The target is Immunity protein 53 from Bacillales, or possibly one domain of it: MRKYVKLEVPEVNIHPLRITEGWKVNYNNFFEIDPRNLEPDDDCWFMFTESLLQLYHEKSSITLDLGWNLDISPDGNYLVWIIKNMDWENPIHEFTSDNYKKVIEYIEFHLKQITFTW

The starting binder is a nanobody of 123 residues: EVQLVESGGGVVQPGGSLRLSCAASGFIFANFGMYWYRQAAGIERELIAAIKKRSRKYYVDSVKGRFTISRDNSENTMYLQMNSLRAEDTGLYYCARPKILGGLPWSYSDLIWGQGTLVTVSS

Predicted starting complex, target first:
Amino acid sequence: MRKYVKLEVPEVNIHPLRITEGWKVNYNNFFEIDPRNLEPDDDCWFMFTESLLQLYHEKSSITLDLGWNLDISPDGNYLVWIIKNMDWENPIHEFTSDNYKKVIEYIEFHLKQITFTW
Amino acid sequence: EVQLVESGGGVVQPGGSLRLSCAASGFIFANFGMYWYRQAAGIERELIAAIKKRSRKYYVDSVKGRFTISRDNSENTMYLQMNSLRAEDTGLYYCARPKILGGLPWSYSDLIWGQGTLVTVSS
Repeated sequence: MRKYVKLEVPEVNIHPLRITEGWKVNYNNFFEIDPRNLEPDDDCWFMFTESLLQLYHEKSSITLDLGWNLDISPDGNYLVWIIKNMDWENPIHEFTSDNYKKVIEYIEFHLKQITFTW
Repeated sequence: EVQLVESGGGVVQPGGSLRLSCAASGFIFANFGMYWYRQAAGIERELIAAIKKRSRKYYVDSVKGRFTISRDNSENTMYLQMNSLRAEDTGLYYCARPKILGGLPWSYSDLIWGQGTLVTVSS
């Protein structure tokens, strides 16, 4: 038997993002969990993976992608990439922060900007 | 249907090189981290290298400096360049993908597997 015990993930809600018109949700695992409020051994760290949120704006062919850059590690950060034409090698915008509120503000700003530009 | 197909295995002398490929289909390749595992006879599959969706790389100590993992999202293909091969590198090499987005390889059942490609390093 493996050493670790199956974890009971706390019941947490998805963060209610203000997603503007034209954006499709490819997936959303971006929970209302502020990493700055978690102790290093908190089970909520299992929710912090490289694939938290991905939104796609078809008219512009823009993808907004959010992840945590060090899987389950308190030493990681949120990383937001804005990608045009599926060119993952050359993101057009990049933002890194461990600040949950700043990440939300950054995401919602760009969702609005892209909706109103395209 | 999700498919992972490894190729590039073969017989090589110690000190030689091989390049493995993992061709992916049936899913959006760019959305997933990818893994290489190997299995020597009589031993469990072991993780040897990983490449995250944003191309951050991980290697176990026994291959670090000799093996290079890479991906080409435009070709839906992951690679493993194996240099300075040793007899102990002999085994079946598998590529793997998490079953769920952002999933971690806690157990073998958390992964979708290819069929494997055989690498034999013999003197």

The site on the target mixes acidic residues (Glu50, Asp65, Asp71) with aromatic and aliphatic ones (Tyr27, Phe46, Ile72, Leu79, Trp81, Trp88). All three nanobody binding loops, CDR1 to CDR3, reach it. Numbering runs sequentially along each chain and follows no antibody scheme.

All structures here are computed predictions, and the outcomes come from assessing their interfaces, with nothing measured. Each trial makes one change to the template, the best design so far.

## Trial 1: Gly102Gln

Changing Gly102 in CDR3 to glutamine ranks far lower. The glycine lightly brushes the target's Thr49, Glu50 and Ser51, whereas the variant cannot be placed reliably. There may be little room for a side chain beside this target loop.

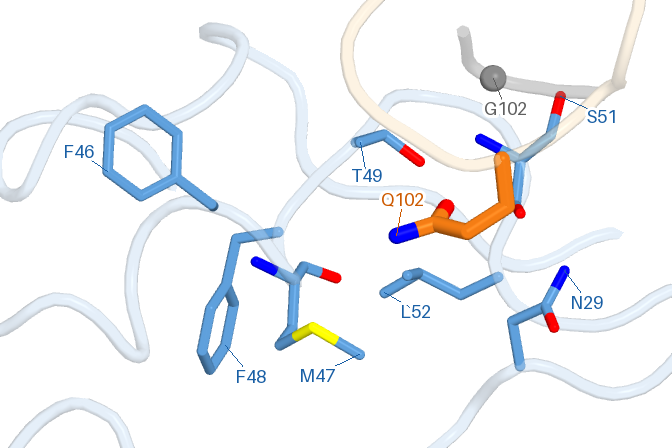
Gly102Gln is laid onto the template's pose near target Phe46, Thr49 and Ser51, with the old side chain gray, the new one orange and target residues blue. Only one of the repeated predictions is pictured each time, with dashes for its possible hydrogen bonds; the text counts only contacts that most of the models share.

## Trial 2: Gly102Pro

With Gly102Pro, the modelled interaction also gets much weaker. The light contact with target residues 49 to 51 gives way to an uncertain binding geometry. Proline adds bulk and restricts the backbone, and either could be responsible.

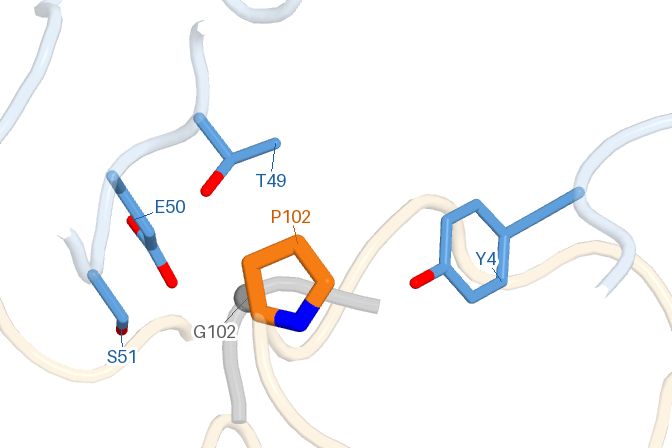
Gly102Pro is shown with target Thr49, Glu50 and Ser51.

## Trial 3: Trp106Arg

Trp106Arg, also in CDR3, ranks lower. Tryptophan rests against the target's Tyr4, Phe46 and Ile72, while the arginine variant has no dependable placement. A charge probably suits this largely nonpolar patch poorly.

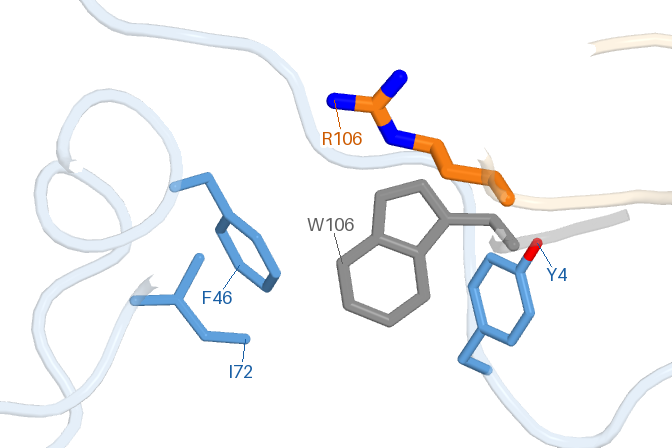
Trp106Arg is laid onto the template's pose beside target Tyr4, Phe46 and Ile72.

## Trial 4: Ala30Tyr

In CDR1, Ala30Tyr strengthens the modelled interaction. Alanine lies against the target's Trp88, and tyrosine keeps that contact while also reaching Met86. The ring plausibly covers more nonpolar surface than a methyl group can. Tyr30 enters the template.

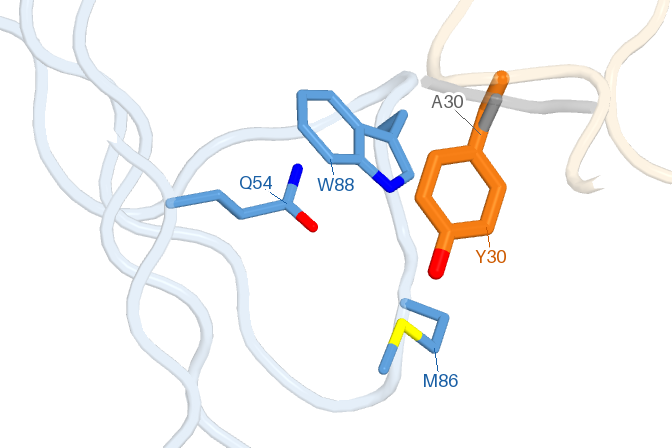
Ala30Tyr is shown with target Gln54, Met86 and Trp88.

## Trial 5: Ser107Gly

The design ranks lower with Ser107Gly in CDR3. Serine has no consistent target contact and glycine only grazes the target's Val5, so the contacts do not explain the result. Added loop flexibility is one possibility.

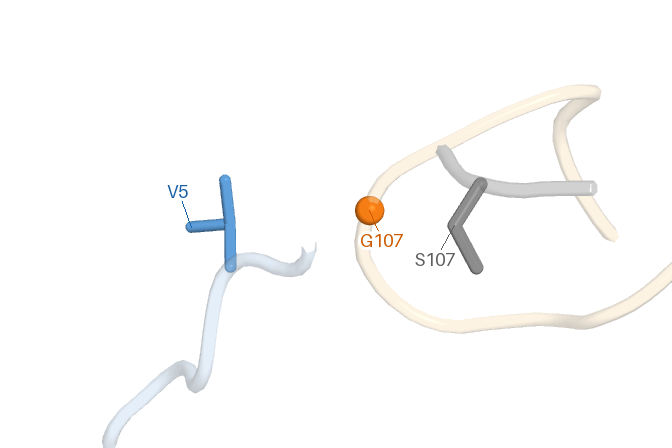
Ser107Gly appears near target Val5, with the old binder laid onto the new pose.

## Trial 6: Leu104Phe

Leu104Phe in CDR3 weakens the modelled interaction. Leucine fits against the target's Asp71 and Ile72, but phenylalanine keeps only Ile72. A flat ring seems to match this loop less well than a branched chain.

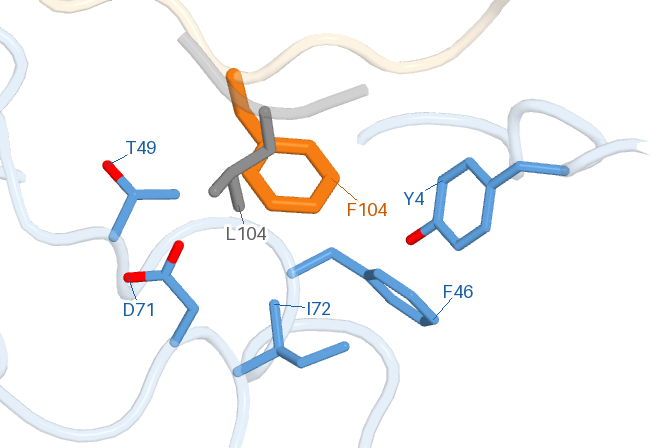
Leu104Phe appears near target Phe46, Asp71 and Ile72, with the old binder laid onto the new pose.

## Trial 7: Leu104Arg

Leu104Arg ranks far lower. Leucine's packing on target Asp71 and Ile72 is replaced by no trustworthy arrangement. Although arginine could in principle pair with the aspartate, a compact nonpolar shape appears to matter more.

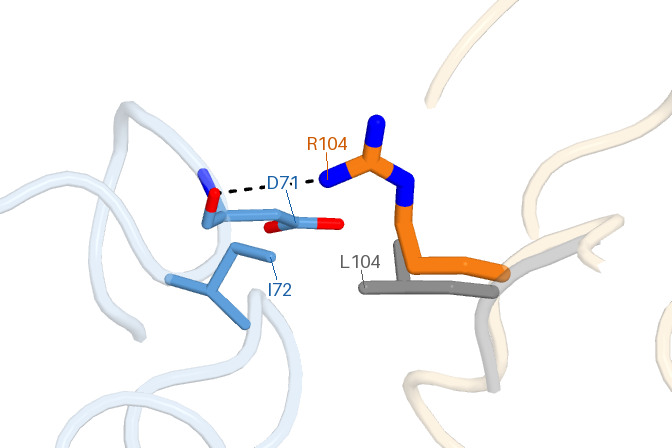
Leu104Arg is shown with target Asp71 and Ile72.

## Trial 8: Tyr30Pro

The modelled interaction gets weaker with Tyr30Pro. Proline still meets the target's Trp88 but loses Met86. Its shorter reach is a likely cause, and it may also constrain CDR1.

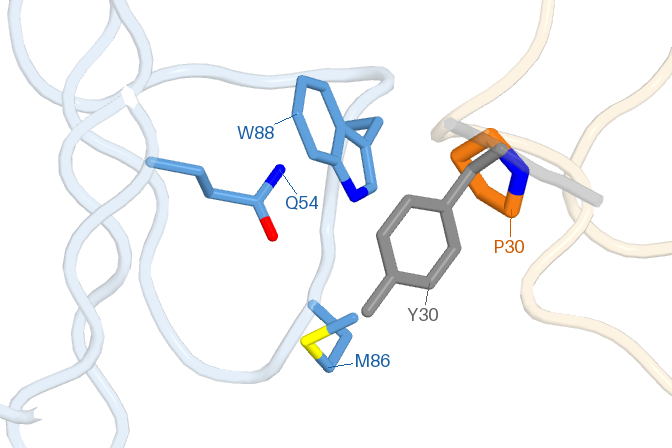
Tyr30Pro is shown with target Gln54, Met86 and Trp88.

## Trial 9: Lys53Asn

In CDR2, Lys53Asn ranks far below the template. Lysine forms a salt bridge with the target's Asp65, hydrogen bonds to Tyr27, makes a backbone hydrogen bond with Glu50, and lies against Glu50 and Trp88. The variant's position on the target is uncertain. Short, neutral asparagine presumably cannot maintain this network.

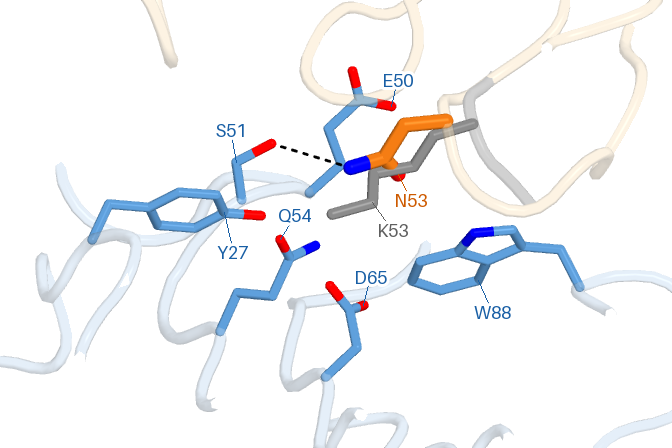
Lys53Asn is shown with target Tyr27, Glu50, Asp65 and Trp88.

## Trial 10: Trp106Leu

Trp106Leu gives a weaker modelled interaction. Tryptophan's packing against target Tyr4, Phe46 and Ile72 dwindles to faint contact with Tyr4 and Val5. Being nonpolar is apparently not sufficient here.

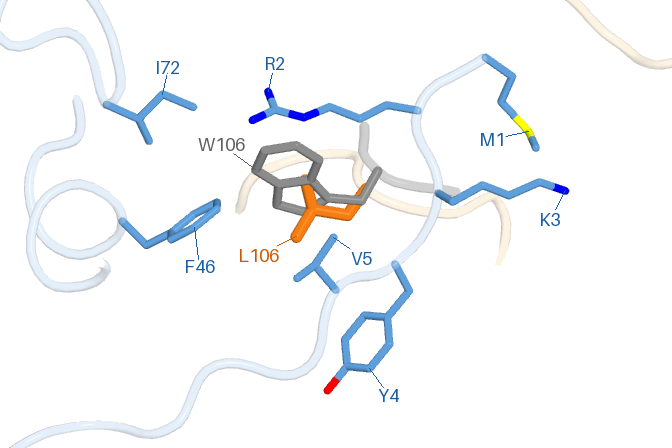
Trp106Leu is shown with target Tyr4, Val5, Phe46 and Ile72.

## Trial 11: Gly102Lys

With Gly102Lys, the design ranks far lower. Glycine sits close to the target's acidic Glu50, yet lysine yields no reliable complex. Glutamine, proline and lysine differ widely in chemistry, which suggests that this position depends on glycine's small size or backbone freedom.

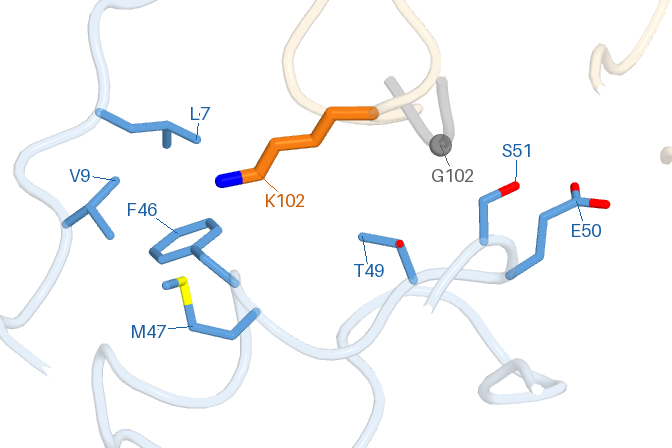
Gly102Lys is shown with target Phe46, Thr49, Glu50 and Ser51.

## Trial 12: Arg54Lys

Arg54Lys in CDR2 ranks higher. Both residues form a salt bridge with the target's Asp65, hydrogen bond to its backbone, and rest on Leu79 and Trp81. Lysine trades a hydrogen bond to the backbone of Glu50 for one to that of Leu79, and adds packing against Asp65 and Trp88.

Elsewhere, the binder's framework residue Asn73 gains a hydrogen bond to target Glu89. The slimmer lysine may seat the binder better while preserving the charge. Lys54 joins Tyr30 in the template.

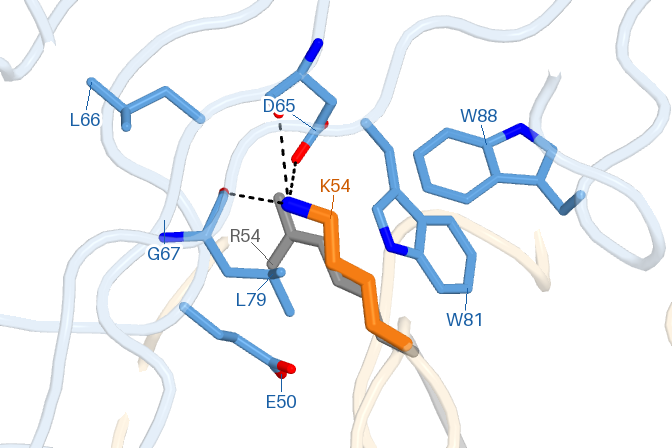
Arg54Lys is shown with target Glu50, Asp65, Leu79, Trp81 and Trp88.

## Trial 13: Lys54Thr

Lys54Thr makes the modelled interaction much weaker. Threonine still touches target Leu79 and Trp81, but the salt bridge and hydrogen bonds disappear. The binder's Lys53 also loses target Trp88, and its Arg56 loses both packing on target Leu70 and a hydrogen bond to the backbone of Asn69. Position 54 therefore seems to help anchor the surrounding loop.

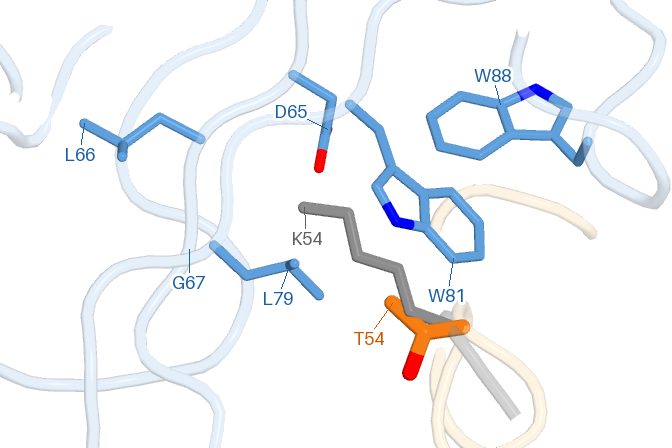
Lys54Thr is shown with target Asp65, Leu79, Trp81 and Trp88.

## Trial 14: Trp106Val

Trp106Val leaves the ranking about level, and the template keeps tryptophan. Valine only skims the target's Tyr4, giving up Phe46 and Ile72. Tryptophan's broad packing thus looks dispensable, though the contacts do not explain why valine is tolerated and leucine is not.

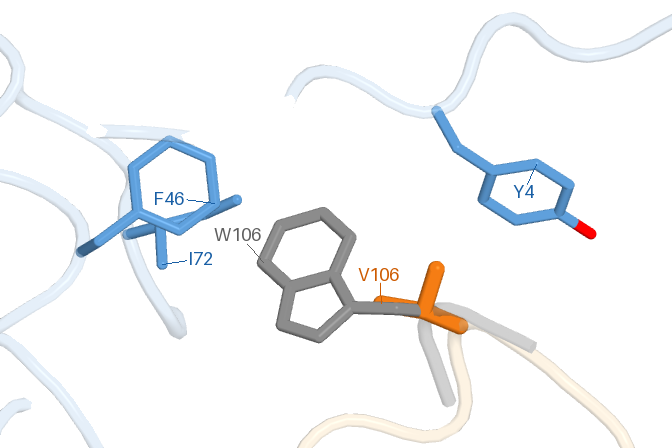
Trp106Val is shown with target Tyr4, Phe46 and Ile72.

## Trial 15: Lys54Ala

Lys54Ala ranks far lower. Of lysine's target contacts, alanine retains only Trp81. The neighbouring binder residue Lys53 also loses its hydrogen bond to target Ser51 and its packing on Trp88. As with threonine, the likely cost is the loss of a long, positive side chain that reaches Asp65.

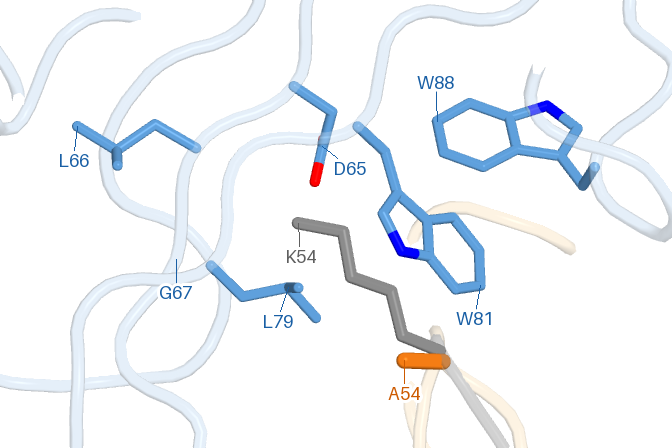
Lys54Ala is shown with target Asp65, Leu79, Trp81 and Trp88.

## Trial 16: Trp106Tyr

With Trp106Tyr, the modelled interaction gets stronger. Tyrosine rests on the target's Phe46 alone, where tryptophan also covers Tyr4 and Ile72. The smaller ring may fit more comfortably, but the contacts alone do not account for the gain. Tyr106 is carried forward.

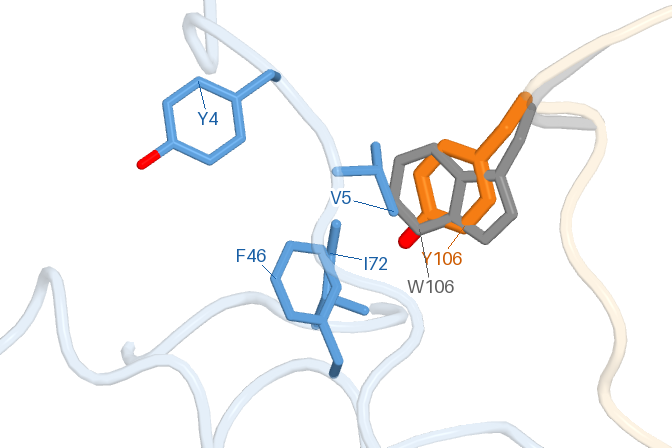
Trp106Tyr is shown with target Tyr4, Phe46 and Ile72.

## What the target wants

The best design combines Ala30Tyr, Arg54Lys and Trp106Tyr. It ranks far higher than the start, and its interface is predicted with moderate confidence.

Its sequence is: EVQLVESGGGVVQPGGSLRLSCAASGFIFYNFGMYWYRQAAGIERELIAAIKKKSRKYYVDSVKGRFTISRDNSENTMYLQMNSLRAEDTGLYYCARPKILGGLPYSYSDLIWGQGTLVTVSS

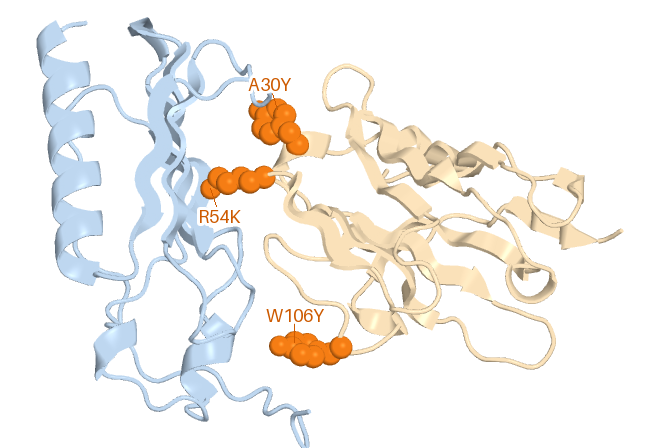
The whole final complex shows the target in pale blue and the binder in pale orange, with the changed side chains Tyr30, Lys54 and Tyr106 as orange spheres.

The predictions favor a positively charged CDR2 facing the target's acidic residues. The binder's Lys52 pairs with target Glu50 and Asp71, while its Lys53 and Lys54 both pair with Asp65. Lysine is preferred to arginine at 54. In CDR1, tyrosine is the best residue tried at 30, where it lies on target Trp88, although its Met86 contact is absent from the final model.

In CDR3, the predictions favor glycine at 102, leucine at 104 against target Asp71 and Ile72, and tyrosine at 106 against target Phe46. They argue most strongly against short, neutral residues at 53 or 54, added bulk at 102 and arginine at 104. Smaller penalties follow proline at 30, phenylalanine at 104, arginine or leucine at 106, and glycine in place of Ser107.